# An antibody Fv against a bacterial DUF4268 domain-containing protein

Our target is a bacterial DUF4268 domain-containing protein, with this sequence: MKDYAKVVIEKKGLSSLQESINIGKQVMEQKLAAYKKKIEKFEQARGMDTKTFTMLFNKGELGDNKEWIEWDHVANVANLLNRKIHDLENLKYEY

Our starting antibody Fv, numbered sequentially along each chain, is: VH: EVQLVQSGAEVKKPGESLKISCKGSGYTFTDYFLHWVRQAPGQRLEWMGSINPRYGTPAYNQKFKDRFVFSLDTSVSTAYLQISSLKAEDTAVYYCARYSDTGFDYWGQGTTVTVSS VL: DIQMTQSPSSVSASVGDRVTITCSASQGDSDLLNWYQQKPGKAPKLLIYHANKLQSGVPSRFSGSGSGTDFTLTISSLQPEDFATYYCQYGYDGSFTFGGGTKLEIK

Structure prediction before any mutation:
């Protein structure tokens, strides 16, 4: 069961909060788009999708290569950004 | 079950074109790169390249950058290999195969192409 | 580009024999070396992946070993159905390179 929190603010501050959240979401979306292009380049160069790469990397089946570490990092950040954007899209406003 | 089903054998003359299809089923087609592998009569397996099924972006072995075009139609889970200006040395069996964390785990049955001069 | 040297190019053996096939990569330090069996008129079939892992449904008489650049496929007790050509395949730097193949003939 999810654990929910409520935040209480004065009504006059609501528009400023919503604007800040929207700006932050836009920044995350821009960063996610850039990371998706990096992912596409990794996939294209190696002839495999990132899910396949992640399975190989986590199993220790790949050698030590700076590129593998970077690909894994980019994939993890993209997943994190996706989750954060989703969380912001699911915010509820009661006033 | 995972299957890759290729179009039937082709007999062609030099200078003609052909298009081989490879239809995937039993898995999410856009989750795995699809690769093309050639085998001339009595010869080794030869990797030709791949196509990213999510974006349709091909990558070619340098040897196959000319006259060979990979494409796909994700709405019918099908990849295509088009060969233009056919030559006698294009006589071979052409396979599609998907690449997963276990390697080329599923292969099409092969399409035999005969180019008679 | 990575070059694969597979040997022998052919071998003739009897049912029950132990057969060993080798592949060497010109460079590399990963275990992404796979072994395939190809019978006449058929597509290749995956036997061993990542040097030493047996694919589902493959008899336990097949085994793989090695790491880095040198790899071995072993058939511990040859059966009549093992007549085939065997290929190694290495995917290290974005190319998917097959070895030259080993034709296994049953005496």
């Amino acid at each position: 069961m999810k654990d929910y929190a409520k935040v209480v603010i004065e009504k006059k501050g609501l528009s400023s909060l919503q604007e800040s959240i929207n700006i932050g979401k836009q920044v995350m979306e821009q960063k996610l788009a850039a990371y998706k292009k990096k992912i596409e380049k990794f996939e294209q160069a190696r002839g495999m999708d990132t899910k396949t790469f992640t399975m190989l990397f986590n199993k220790g089946e790949l050698g030590d290569n700076k590129e593998w570490i970077e690909w894994d990092h980019v994939a993890n950040v993209a997943n994190l950004l996706n989750r954060k954007i989703h969380d912001l899209e699911n915010l509820k406003y009661e006033y | 079950e995972v299957q890759l089903v290729q179009s039937g054998a082709e007999v062609k003359k030099p200078g003609e074109s052909l298009k081989i299809s490879c239809k995937g089923s039993g898995y999410t087609f856009t989750d795995y790169f699809l690769h093309w592998v050639r085998q001339a009569p009595g010869q080794r397996l030869e990797w030709m390249g791949s196509i990213n099924p999510r974006y349709g972006t091909p990558a070619y072995n340098q040897k196959f950058k000319d006259r060979f075009v990979f494409s796909l139609d994700t709405s019918v889970s099908t990849a295509y290999l088009q060969i233009s200006s056919l030559k006698a040395e294009d006589t071979a069996v052409y396979y599609c195969a998907r690449y997963s964390d276990t390697g080329f785990d599923y292969w099409g049955q092969g399409t035999t192409v005969t180019v008679s001069s | 580009d990575i070059q694969m040297t597979q040997s022998p190019s052919s071998v003739s053996a009897s049912v029950g024999d132990r057969v060993t096939i080798t592949c060497s990569a010109s460079q590399g330090d990963s275990d992404l070396l796979n072994w395939y069996q190809q019978k006449p008129g058929k597509a290749p079939k995956l036997l061993i992946y990542h040097a030493n892992k047996l694919q589902s449904g493959v008899p336990s008489r097949f085994s793989g070993s090695g790491s880095g650049t040198d790899f071995t496929l072993t058939i511990s007790s040859l059966q009549p159905e093992d007549f085939a050509t065997y290929y190694c395949q290495y995917g290290y730097d974005g190319s998917f390179t097959f070895g030259g193949g080993t034709k296994l003939e049953i005496k």

Every structure and outcome here is computed, so you are getting a model's opinion of the interface and nothing measured at the bench.

## The heavy-chain loops and the target's central turn

Let's begin with H:Y55->L and H:Y99->L, which together are predicted to improve binding. H: and L: mark the antibody's heavy and light chains, and residues without a prefix belong to the target. At H:55, in CDR-H2, leucine rests against E40 just as tyrosine does. At H:99, in CDR-H3, it takes over the contact with M48. Meanwhile, L:Y92 gains contacts with M48 and L56.

Leucine is a natural partner for a greasy methionine, and the smaller side chains may let the antibody settle closer. We can't divide the credit, so we carry both mutations forward as the running best.

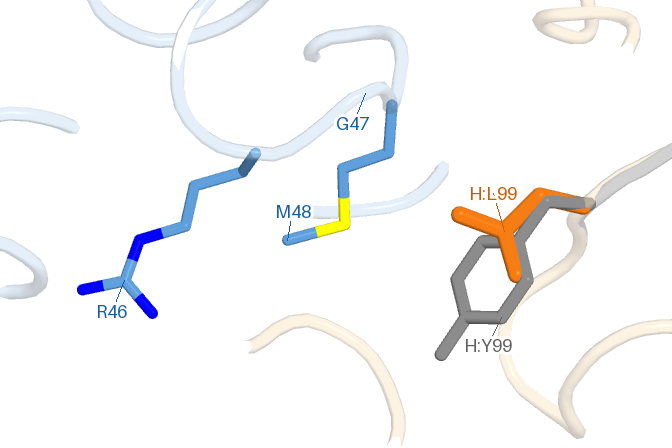
H:Y99->L beside target R46, G47 and M48, with the old side chain in gray, the new one in orange and the target's residues in blue. Only one of the repeated predictions is pictured each time, with dashes for its possible hydrogen bonds; the discussion ignores those that don't recur across predictions.

Next come H:D101->F and L:D31->K, and this variant scores above the running best. The aspartate at H:101, in CDR-H3, forms a salt bridge with K59, but it also holds a charge against the nonpolar M55 and L56. Phenylalanine gives up the bridge and lies against all of them, which plausibly suits this patch better.

In CDR-L1, L:D31 has no lasting contact, whereas lysine just reaches E61 and brings a complementary charge. Elsewhere, H:A59 meets Q44, L:D29 hydrogen-bonds to the backbone of D64, and the backbone of L:D93 bonds to R46. Both mutations stay.

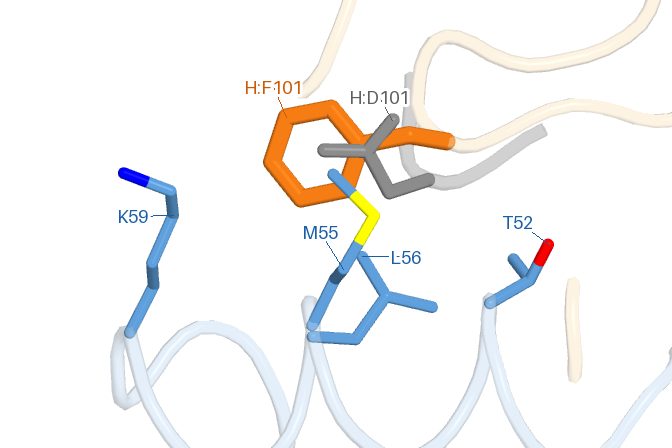
H:D101->F with target T52, M55, L56 and K59.

Now take H:F33->L with L:K53->R. By the model, this variant is far less likely to bind. In the running best, H:F33 of CDR-H1 covers E43 and the turn formed by G47, M48 and D49, while L:K53 of CDR-L2 makes a salt bridge with E61. The variant has no reliable placement on the target, so we have no new contacts to read. Arginine keeps the charge, which makes the missing ring a tempting suspect, but this pair alone can't tell us. We keep neither.

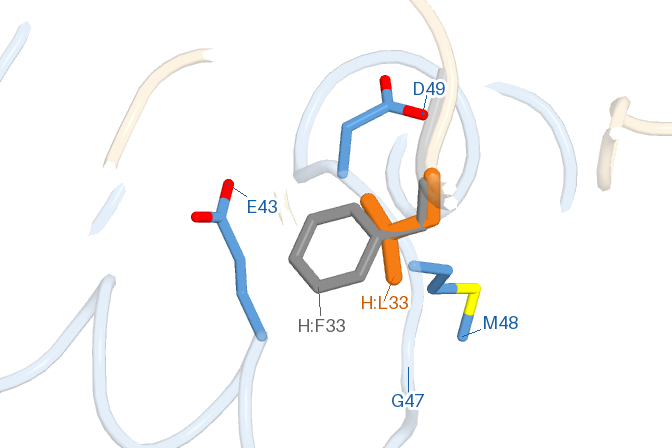
H:F33->L, laid onto the earlier design's pose, with target E43, G47, M48 and D49.

What about H:F33->M on its own? It is predicted to destabilize the complex severely. Methionine still lies along G47, M48 and D49, but it loses E43. H:N52 picks up a hydrogen bond to E43, while across the interface L:D29 loses its bond to D64 and L:L32 comes off E61. My inference is that this turn needs a broad, flat ring, which neither methionine nor leucine supplies. H:F33 remains.

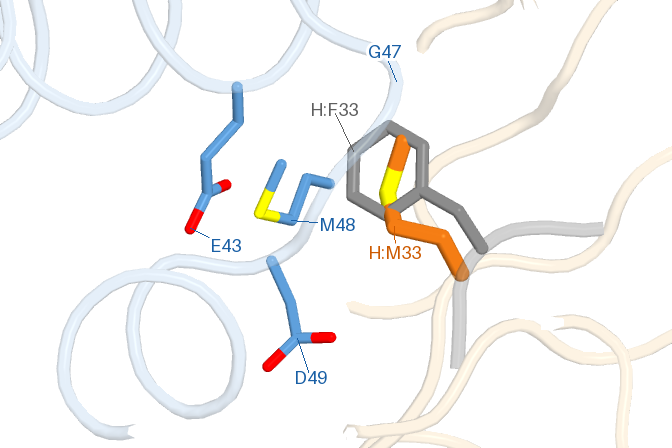
H:F33->M with target E43, G47, M48 and D49.

One position over, H:Y32->L is predicted to be advantageous. Tyrosine only grazes D49, and leucine grazes both D49 and T52. That is little to go on, and the contacts don't really explain the gain. Perhaps a compact side chain fits this edge of CDR-H1 more comfortably. The leucine joins the running best.

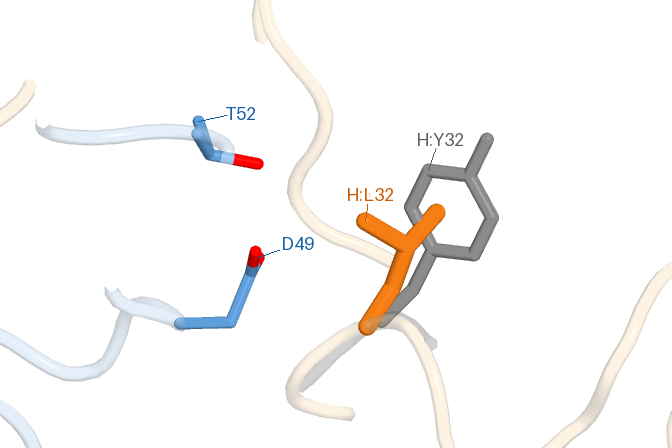
H:Y32->L with target D49 and T52.

## Around target residues E43, Q44, R46 and D49

With H:T57->D and L:F96->Y, the variant scores about level with the running best. In CDR-H2, threonine sits against Q44, and aspartate keeps only a faint contact there. In CDR-L3, tyrosine preserves the ring's contact with R46 and uses its hydroxyl to add a hydrogen bond to that residue's backbone. A small loss may be offsetting a small gain, or neither may matter much. We leave both behind.

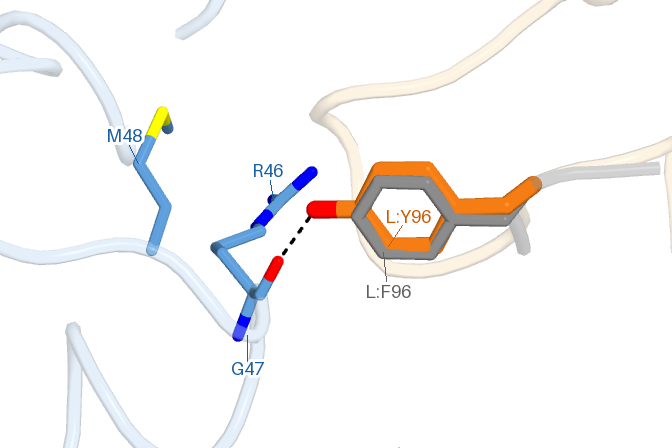
L:F96->Y with target R46, G47 and M48.

Back in CDR-H1, we try H:D31->N and H:L32->F, a pair predicted to impair binding badly. Asparagine brushes D49 much as aspartate does. Phenylalanine brushes D49 too, but loses leucine's light contact with T52. Such small shifts hardly account for so large a drop. The result agrees with leucine being preferable to a ring at H:32, though the lost charge at H:31 could also matter. The running best is unchanged.

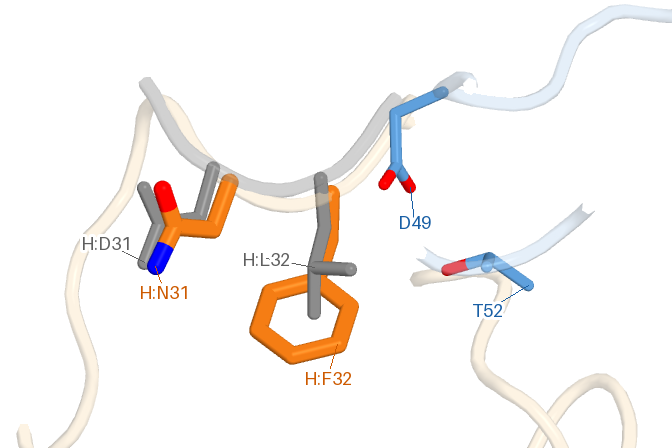
H:L32->F and H:D31->N with target D49 and T52.

H:N52->Q, in CDR-H2, scores below the running best. Both amides make only glancing contact with E43, so the extra methylene buys nothing we can see. The contacts leave the cost unexplained, although a longer, more flexible side chain may fit the loop less well. We keep asparagine.

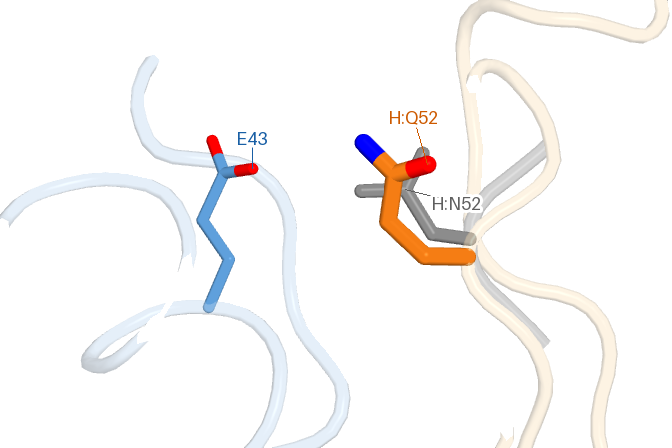
H:N52->Q with target E43.

## The light chain, CDR-H3 and the target's stretch from L56 to D64

Let's turn to L:L32->A, which is predicted to be very damaging. This CDR-L1 leucine nestles against E61 and L62, whereas alanine scarcely reaches E61. The neighbors shift as well. L:S30 gains a hydrogen bond to the backbone of E61 and L:H50 meets L56, but L:D29 loses its bond to D64, and L:Y92 leaves M48 and L56.

Because this is a lone mutation, we can attribute the drop to it. The leucine's bulk probably helps seat the light chain on the target, and we retain it.

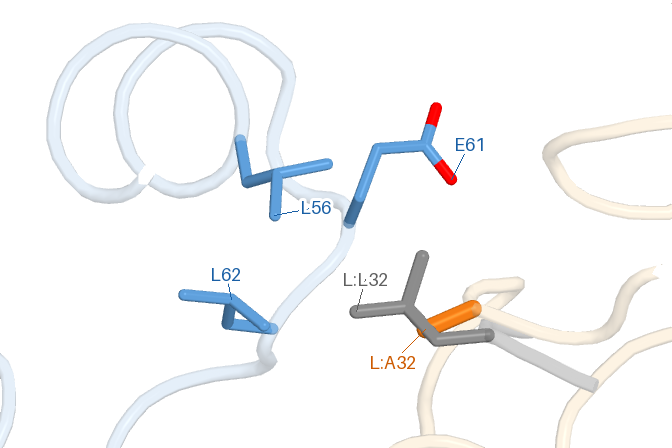
L:L32->A with target L56, E61 and L62.

Combining H:F101->P with L:F96->R makes binding less likely, by the model. Proline touches T52 and M55, giving up phenylalanine's reach to L56 and K59. Arginine hydrogen-bonds to the backbone of R46, but it loses the ring's close contact and puts a positive charge near another arginine. The backbone of H:T57 gains a bond to Q44, while L:D29 loses its bond to D64 and L:S30 leaves L62. Either lost ring could be responsible, and neither mutation goes forward.

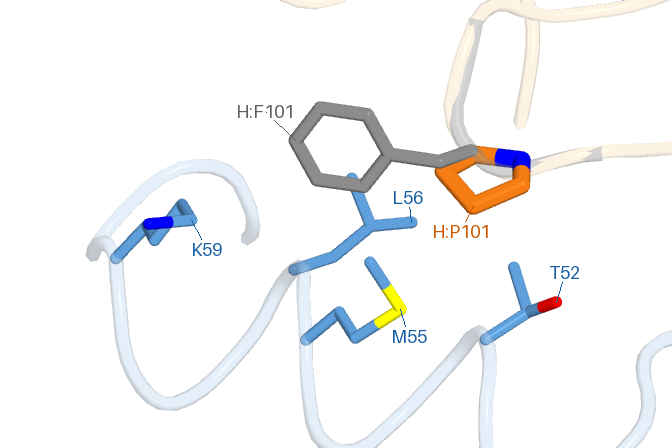
H:F101->P with target T52, M55, L56 and K59.

Here we change position 32 in both chains, with H:L32->W and L:L32->I. The variant scores far below the running best. The heavy-chain leucine skims D49 and T52, and the light-chain one leans on E61 and L62. With the replacements, the model finds no dependable way to dock the antibody. Tryptophan may be too large, or isoleucine's branch near the backbone may be the wrong shape, and we can't separate the two. Both leucines stay.

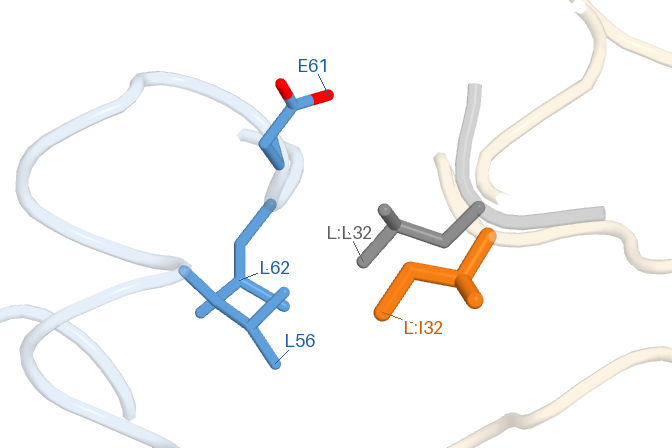
L:L32->I, laid onto the earlier design's pose, with target L56, E61 and L62.

In CDR-L3, L:G91->N is predicted to stabilize the complex. Glycine has no persistent contact, and asparagine only just touches M48, so look at what happens around it. L:K31 now lies against E61, with a hydrogen bond between their backbones, and L:D93 forms a salt bridge with R46. In exchange, L:S30 loosens its contact with L62, and L:L32 leaves E61 and L62, sitting against L56 instead.

The benefit seems to be indirect, with the new side chain resettling the light-chain loops. This becomes our running best.

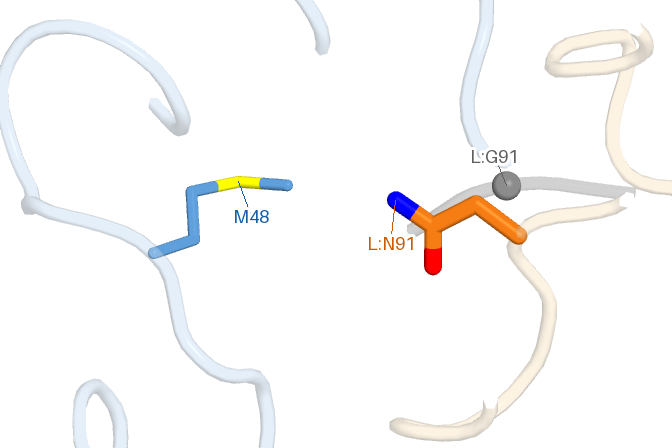
L:G91->N with target M48.

From there, L:S30->L with L:L32->R is predicted to destabilize the complex sharply. Serine lightly contacts E61, L62 and G63, while leucine in its place finds no regular partner. At L:32, arginine lies against L62 and abandons L56. L:K31 trades its backbone bond with E61 for a hydrogen bond to the backbone of G60. L:D29 loses its bond to D64, though it also escapes that residue's negative charge.

A long, charged side chain is probably a poor substitute for leucine among these nonpolar residues, but L:S30->L may share the blame. We drop both.

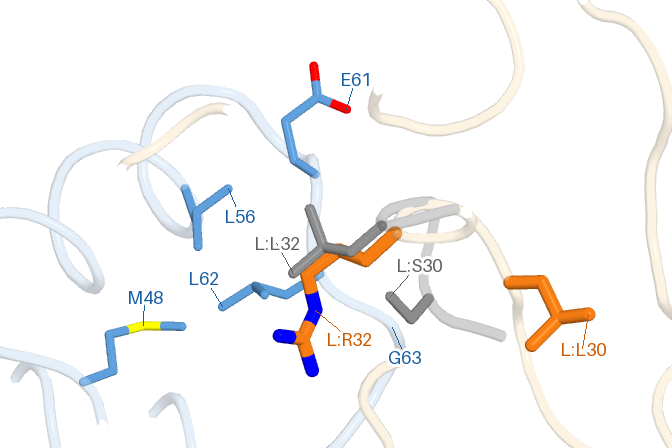
L:L32->R and L:S30->L with target M48, L56, E61, L62 and G63.

## The target's helices and the turn between them

Returning to the heavy chain, H:L55->F and H:L99->S are predicted to impair binding greatly. Phenylalanine keeps E40 and adds I39. Serine, however, loses M48 and merely skirts G47 and D49, and H:H35 loses both its contact with G47 and its hydrogen bond to that backbone.

New polar contacts do appear: a salt bridge from H:D31 to K51, and hydrogen bonds from H:N52 to E43 and from H:T57 to E40. They evidently don't compensate. I suspect the lost nonpolar contact at M48, although neither mutation is isolated. We hold on to the leucines.

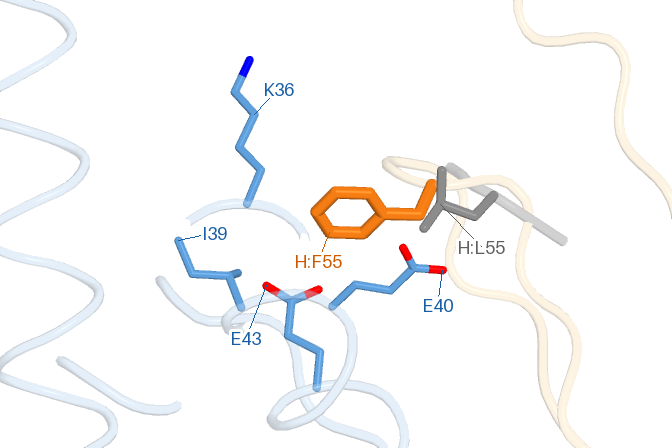
H:L55->F with target K36, I39, E40 and E43.

H:R54->K is predicted to be tolerated, with essentially no change. Arginine, in CDR-H2, makes a salt bridge with E43, and lysine makes no sustained contact at all. So this bridge appears to contribute little, perhaps because water competes for it. With nothing gained, arginine stays.

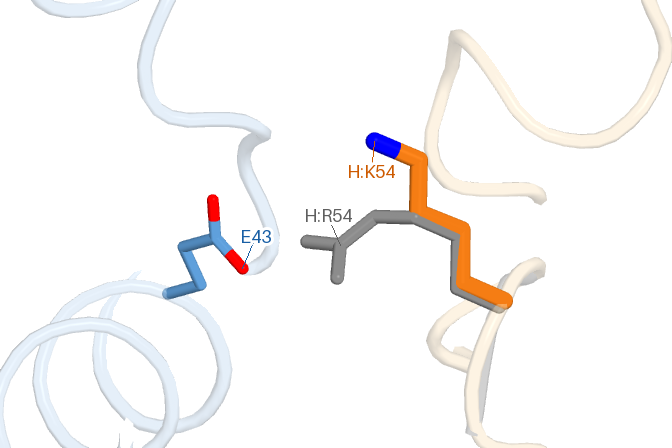
H:R54->K with target E43.

The pair H:S50->T and L:G94->P is predicted to weaken binding. The direct contacts look the same: threonine, like serine, grazes G47, and proline, like glycine, grazes A45 and R46. Around them, L:L32 regains E61 and L62, the backbone of L:Y92 bonds to R46, and L:D29 moves away from the charge of D64. But L:K31 no longer rests on E61, and L:D93 loses its salt bridge with R46.

This partly undoes the rearrangement we saw with L:G91->N. Proline may constrain CDR-L3 awkwardly, though threonine's added bulk could also contribute. Neither is kept.

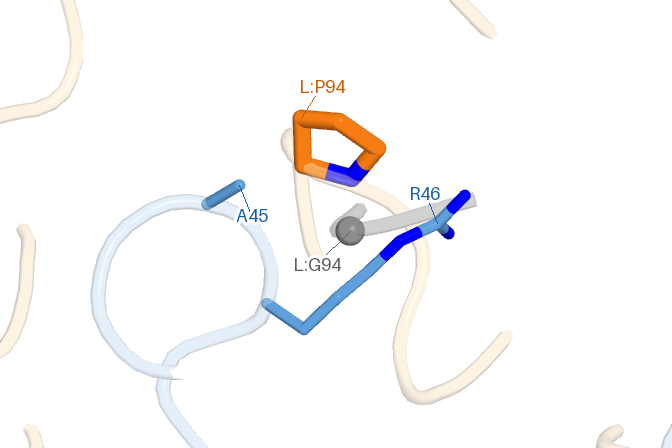
L:G94->P with target A45 and R46.

Now consider H:L55->Y with H:F101->L, which scores below the running best. The restored tyrosine contacts E40, as leucine does. At H:101, leucine still covers M55 and L56 but falls short of K59. Both variants that replace H:F101 lose K59 and fare worse, which suggests that the ring's reach is useful. Each includes a second mutation, however, so that remains an inference. We adopt neither change.

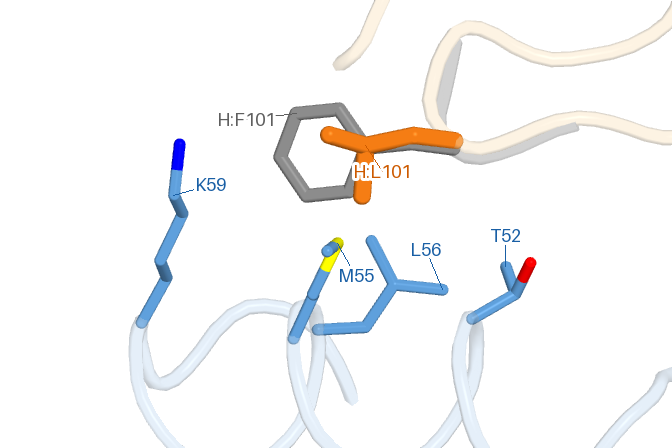
H:F101->L with target T52, M55, L56 and K59.

## What this target wants from a binder

The best design overall carries H:Y32->L, H:Y55->L, H:Y99->L, H:D101->F, L:D31->K and L:G91->N. It scores far above the starting antibody, and the model is confident in its interface.

Here is its sequence: VH: EVQLVQSGAEVKKPGESLKISCKGSGYTFTDLFLHWVRQAPGQRLEWMGSINPRLGTPAYNQKFKDRFVFSLDTSVSTAYLQISSLKAEDTAVYYCARLSFTGFDYWGQGTTVTVSS VL: DIQMTQSPSSVSASVGDRVTITCSASQGDSKLLNWYQQKPGKAPKLLIYHANKLQSGVPSRFSGSGSGTDFTLTISSLQPEDFATYYCQYNYDGSFTFGGGTKLEIK

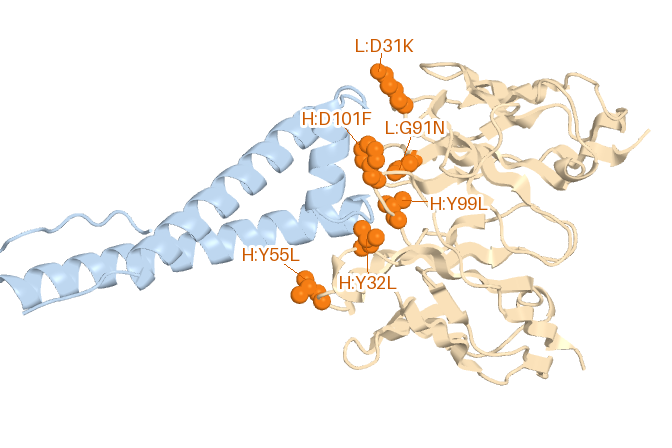
The whole final complex, with the target in pale blue, the binder in pale orange and the side chains that differ from the start as orange spheres.

So what should you take away? At the target's turn from G47 to D49, the predictions favor the flat ring of H:F33, alongside a hydrogen bond from H:H35 to the backbone of G47. They also favor leucine at L:32, near L56 and the following loop. These two positions have the clearest evidence, since a lone mutation at either brings a large predicted loss.

The favored designs also put leucine at H:99 against M48, leucine at H:55 against E40, and phenylalanine at H:101 across M55, L56 and K59, although that evidence comes from paired mutations. At the margins, the model prefers a compact leucine at H:32 and asparagine at both H:52 and L:91.

Polar contacts surround this core. L:K31, L:H50 and L:K53 gather at E61, L:D93 pairs with R46, L:D29 bonds to the backbone of D64, and H:T57 and H:P58 hold Q44. The salt bridge from H:R54 to E43 looks dispensable.

The predictions argue against removing the ring at H:33 or shrinking L:32. More tentatively, they disfavor a large ring at H:32, a small polar residue at H:99, a charge at L:32, and proline at H:101 or L:94. Above all, they favor keeping the well-fitted nonpolar side chains, because extra hydrogen bonds repeatedly fail to make up for their loss.